Changing side chains in a minibinder designed against DivK

The target was the polar-differentiation response regulator DivK from Rhodobacterales: MTRTGPRTERRYERTHIIVADDSKSNLLVLEAMLKKMGLCPATAVDGIEAVALAEIDVPRLILMDINMPRMNGIEAAITIRARHPNVRIPIVAVTAYPDSRHQGDYALAEFDSLIAKPVNMTTLKRVVTDYLGDATAALG

The starting binder had this sequence: MSDEERDKASERYIKSLEERIEEREKEIEKNGASGKLVKELKRLELVYAAAKEVYEERKRRRAR

The site comprised a helical surface of the target, including E75, I78, T79, A82 and L108, bordered by R70, M71, P85 and E110 in loops. The binder's first helix lay against the target's A107 and L108, while its second stretched from R70 to E110. All structures, and every verdict on binding, came from computation rather than experiment. Each variant was made from the best design so far, called the reference, and compared with it.

1. The binder changes S10->T, L46->M, A50->P and R58->K together were expected to reduce affinity greatly. The variant could not be placed reliably on the target. A50 had rested against the target's I78 and T79, and a proline there may have distorted the second helix, although the other changes could also have contributed.

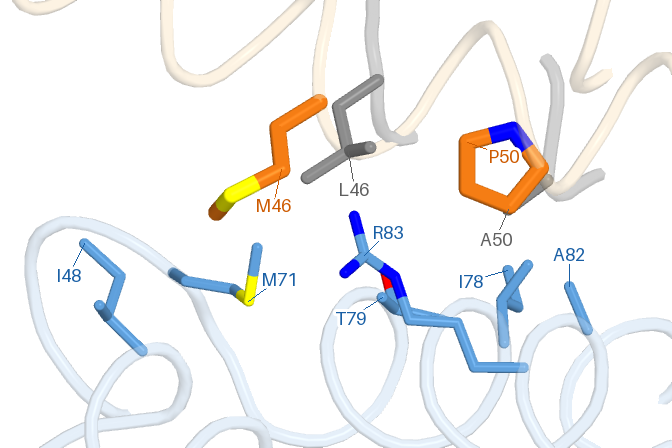
Binder changes L46->M and A50->P are shown near target M71, I78 and T79, with old side chains gray, new ones orange and target residues blue. Dashes in these pictures mark polar contacts in a single prediction; a bond that most other predictions lack is treated as absent in the text.

2. With E57->R, the modelled interface improved. The glutamate in the second helix had only grazed the target's P85. Arginine packed against it and donated hydrogen bonds to the backbone of target R81 and A82, which a carboxylate cannot do. This apparently outweighed the loss of the salt bridge between binder R58 and target E110. The variant became the reference.

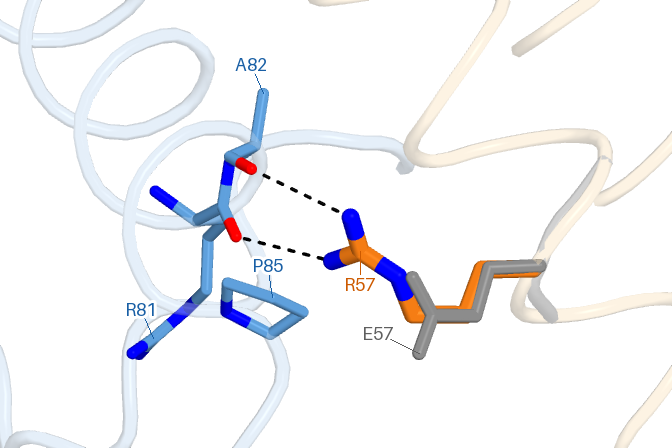
E57->R is shown with target R81, A82 and P85.

3. V47->L caused a large deterioration of the modelled interface. Both residues packed against the target's E75, but binder R20 lost its salt bridge to E75, and binder S10 and I14 left target L108. Gains elsewhere, including the restored R58 salt bridge, did not compensate. The longer side chain may have disturbed how the helices were seated.

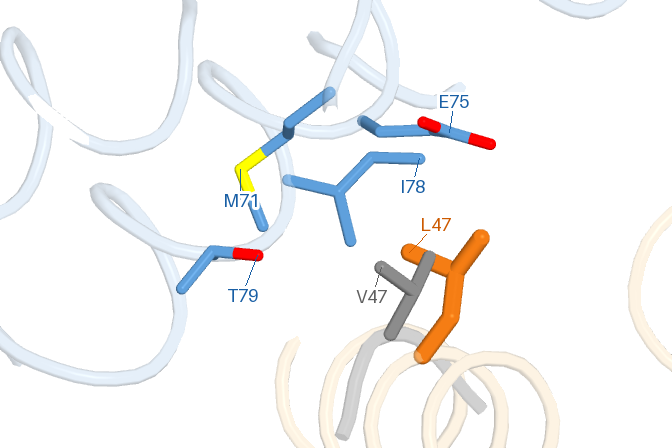
V47->L is shown with target M71, E75, I78 and T79.

4. S10->K left predicted affinity essentially unchanged. Serine, in the first helix, had touched the target's L108, and lysine reached A107 as well. Elsewhere, gains and losses seemed to cancel: binder R58, for example, regained target E110 but lost its hydrogen bond to the A107 backbone. The reference was retained.

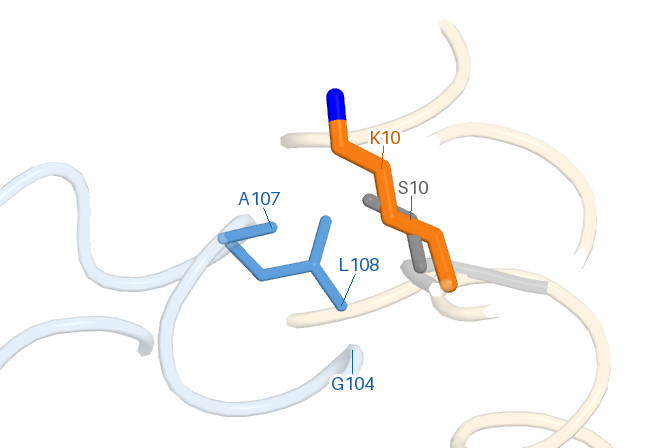
S10->K is shown with target G104, A107 and L108.

5. A large reduction in affinity was expected from V54->A. Valine had nestled among the target's R81, A82 and L108, and with alanine no dependable binding arrangement emerged. Removing two methyl groups probably left this nonpolar part of the interface underfilled.

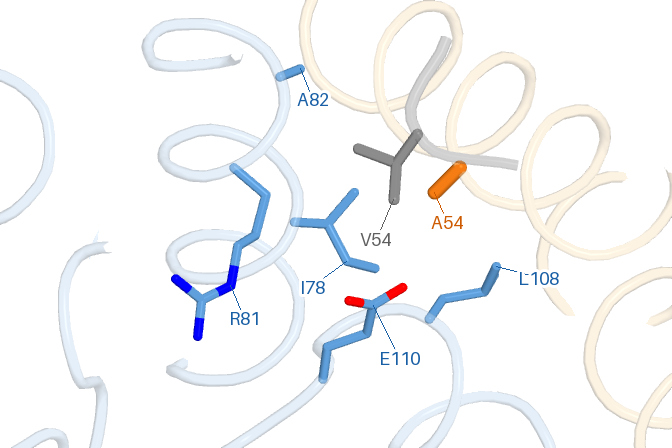
V54->A is shown with target I78, R81, A82 and L108.

6. R43->D made the modelled interface deteriorate sharply. Arginine had formed a salt bridge with the target's E75, hydrogen-bonded to the R70 backbone and packed against R70 and M71. The short aspartate merely brushed target I48 and R70, and in this setting supplied nothing to replace those interactions.

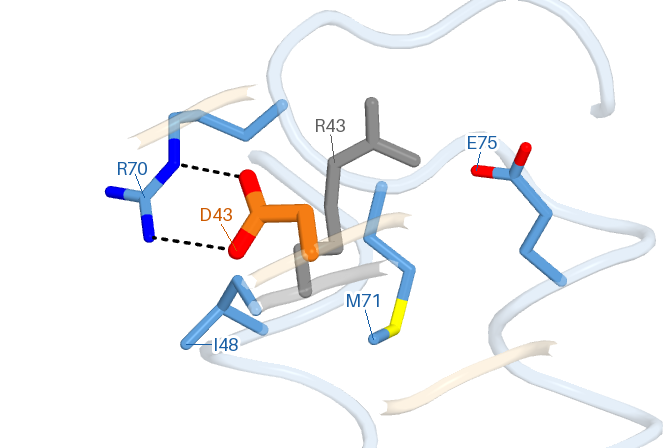
R43->D is shown with target I48, R70, M71 and E75.

7. Y13->E was expected to reduce affinity substantially. Tyrosine had lain against the target's I78. In the variant the binder shifted, leaving the glutamate against target I115, paired with R126 and close to the like charge of D130. A carboxylate was probably ill suited to the original location, where nonpolar I78 is flanked by acidic residues.

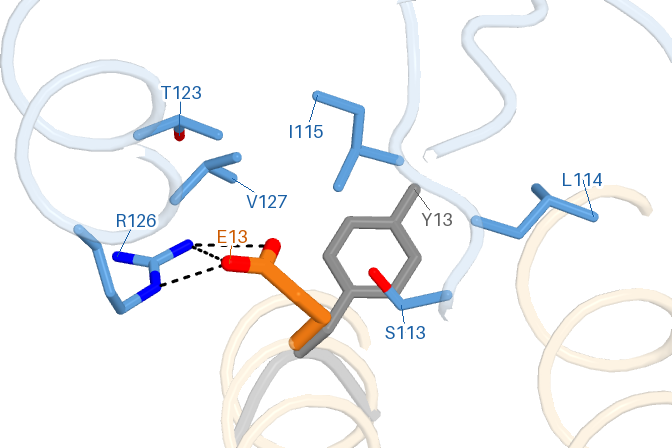
Y13->E is shown near target I115 and R126, with the old binder laid onto the new pose.

8. When Y13->R, I14->E, R43->K and E53->R were combined, the modelled interface deteriorated severely. No trustworthy complex was obtained. Charges had replaced the binder side chains covering target I78 and L108, a plausible cause, but the residues facing target E75 and A82 had changed too.

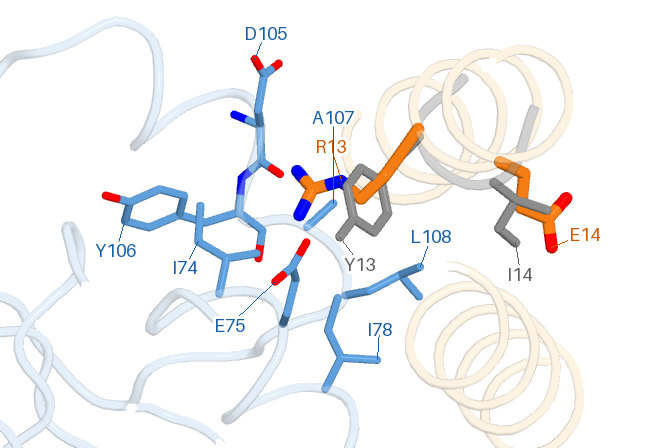
Y13->R and I14->E are shown near target I78 and L108, with the variant laid onto the earlier design's pose.

9. The set A9->M, V47->T, Y55->F and R57->Y was expected to lower affinity considerably. The binder's placement became uncertain. Tyrosine could hardly reproduce arginine's hydrogen bonding to the backbone of target R81 and A82, and threonine put a hydroxyl where valine had packed against target E75. Neither effect was tested separately.

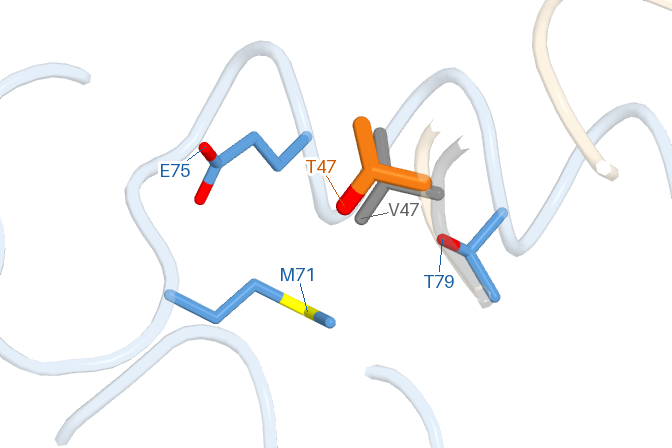
V47->T is shown near target M71, E75 and T79, with the variant laid onto the earlier design's pose.

10. A9->V, V47->H, V54->H and R57->V produced a much poorer modelled interface. No convincing binding mode remained. Bulky, polar rings had replaced the compact valines facing target E75 and A82, while valine at binder position 57 had no side-chain donor for the target backbone. Any of these could have mattered.

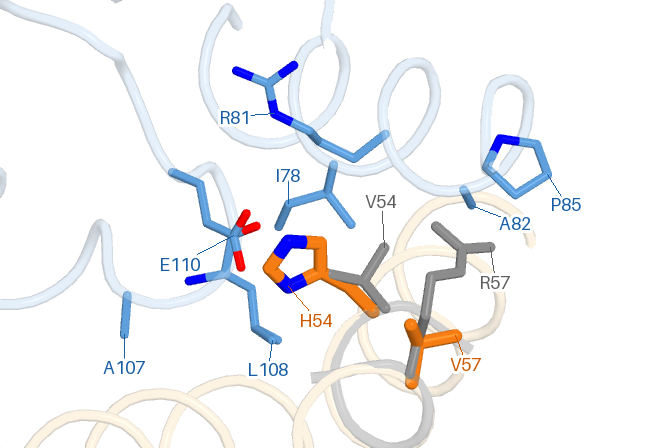
V54->H and R57->V are shown near target R81, A82 and P85, with the variant laid onto the earlier design's pose.

11. Together, R6->M, Y13->F, R43->D and E53->T were expected to enhance affinity. Methionine extended the contact with target A107 to L108. Phenylalanine touched target E75, I78, D105 and L108, where tyrosine had engaged only I78, and threonine kept the contact with A82. Aspartate now packed against target I48 and formed a salt bridge with R70, unlike in variant 6, so its value seemed to depend on the accompanying changes. Binder L46 and V47 also settled onto target M71, although S10, I14 and V54 lost target L108. No single change could be credited, and all four entered the new reference.

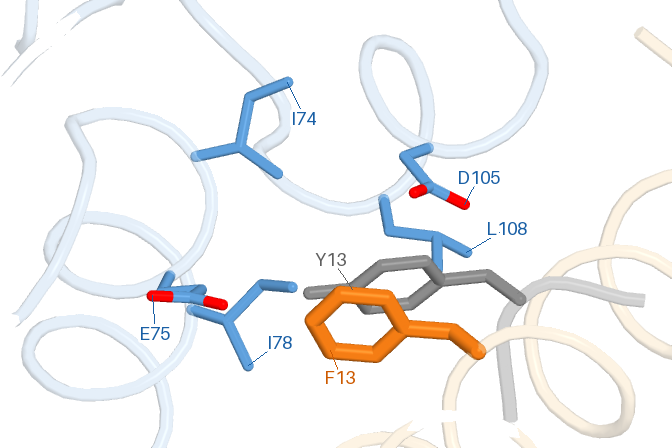
Y13->F is shown with target E75, I78, D105 and L108.

12. The modelled interface deteriorated markedly with M1->F, M6->E, V54->D and R57->L. The complex could no longer be modelled with confidence. Carboxylates had replaced nonpolar groups facing target A107, L108 and A82, where shedding water would probably be costly, and leucine could not make the hydrogen bonds of binder R57.

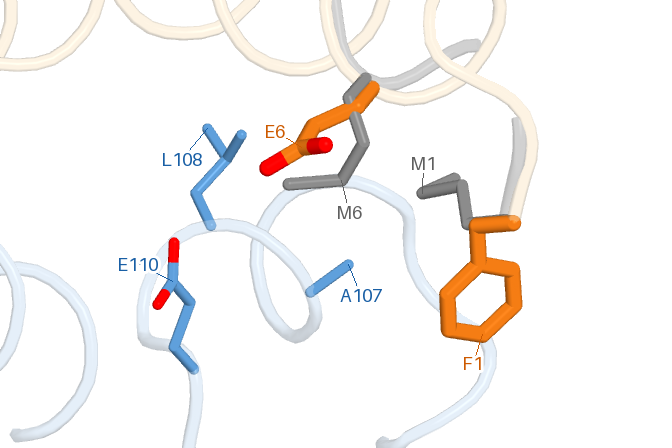
M1->F and M6->E are shown near target A107, L108 and E110, with the variant laid onto the earlier design's pose.

13. A9->P, F13->M, D43->E and T53->S were expected to reduce affinity steeply. The variant found no well-defined position on the target. Proline may have disrupted the first helix just as the neighboring ring was removed from target I78 and L108. The milder changes, facing target R70 and A82, could not be judged separately.

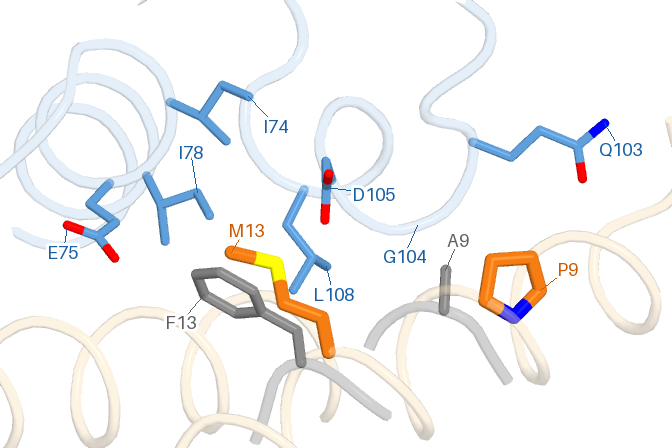
F13->M and A9->P are shown near target I78, G104, D105 and L108.

14. With V54->L, the modelled interface deteriorated greatly. Leucine kept valine's contacts with target R81 and A82 and added I78 and L108. However, binder M6 and F13 lost target L108, and binder L46 lost M71. The extra bulk may have displaced neighboring side chains, though with other contacts also gained, the size of the decline was not readily explained.

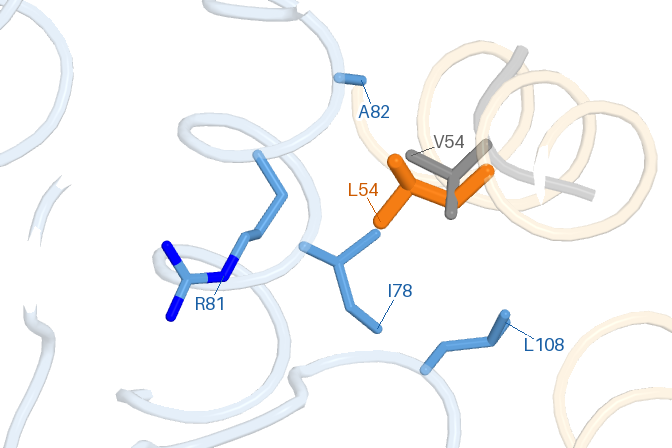
V54->L is shown with target I78, R81, A82 and L108.

15. F13->Q, A50->I, A51->G and R57->Y were expected to bring a major reduction in affinity. No reliable arrangement was found. Around target I78, a ring had given way to a polar amide, one alanine had been enlarged and another had become glycine, which tends to destabilize helices. The arginine facing target R81 and A82 was also gone, so the cause remained ambiguous.

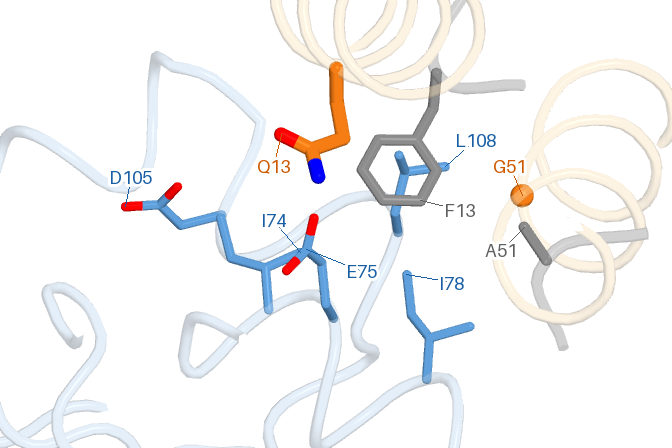
F13->Q and A51->G are shown near target E75, I78, D105 and L108.

16. Combining A9->G, S10->A, F13->Y and R20->H left the modelled interface far worse. Glycine only skimmed target G104. Alanine packed against target L108, but tyrosine lost L108 and E75, and histidine did not maintain arginine's salt bridge with E75. Binder D43 also lost target I48 and R70. The damage thus appeared to be spread over both helices.

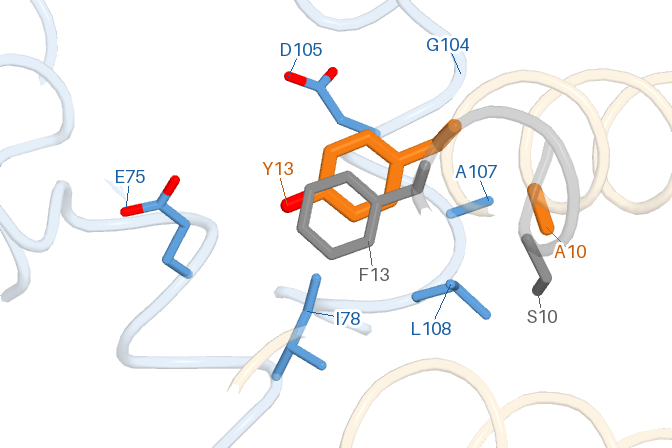
F13->Y and S10->A are shown with target E75, I78, D105 and L108.

17. A9->I, K39->R, L46->I and V54->L were expected to enhance affinity. Isoleucine at binder position 9 packed against target G104 and L108, which alanine had scarcely reached. R39 made a new contact with target R70 despite their like charges, and I46 kept target M71 while giving up T79. L54 added target I78 but, unlike in variant 14, did not pack against L108. Binder R58 gained a hydrogen bond to the L108 backbone, while M6 lost target L108 and F13 lost E75. The other changes may have helped accommodate the leucine, though their contributions were not separated. This variant became the reference.

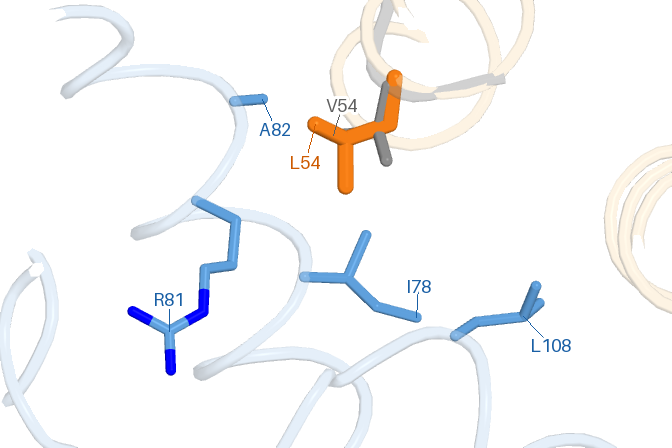
V54->L is shown with target I78, R81, A82 and L108.

The best design overall combined the changes of variants 2, 11 and 17. Its interface was modelled with confidence, and its predicted affinity was far above that of the starting binder. Its sequence was: MSDEEMDKISERFIKSLEERIEEREKEIEKNGASGKLVRELKDLEIVYAAAKTLYERRKRRRAR

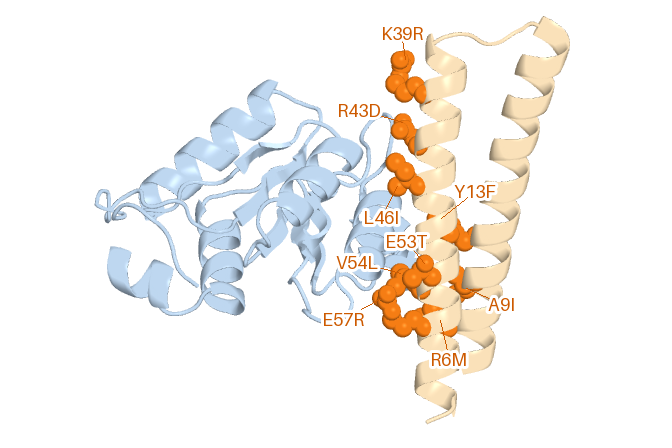
The final complex is shown with the target pale blue, the binder pale orange and side chains that differ from the start as orange spheres.

The predictions favored nonpolar cover for the target's I78, A82 and L108. On the binder's first helix, this meant an aromatic ring at position 13, supported in the best design by I9 and M6, while position 10 tolerated lysine. On the second, it meant compact residues at 47 and 50 and an aliphatic side chain larger than alanine at 54. At the edges, the predictions favored arginine at 57 to hydrogen-bond to the backbone of target R81 and A82, the only single change that improved the model. The best design also paired binder R20, D43 and R58 with target E75, R70 and E110, respectively.

The predictions argued against glutamate at binder position 13, leucine at 47 and alanine at 54. Helical prolines and charges at 54 also appeared worth avoiding, though they were seen only alongside other changes. Aspartate at 43 and leucine at 54 were unfavorable as single changes yet present in the best design, so each was supported only in combination with its accompanying changes.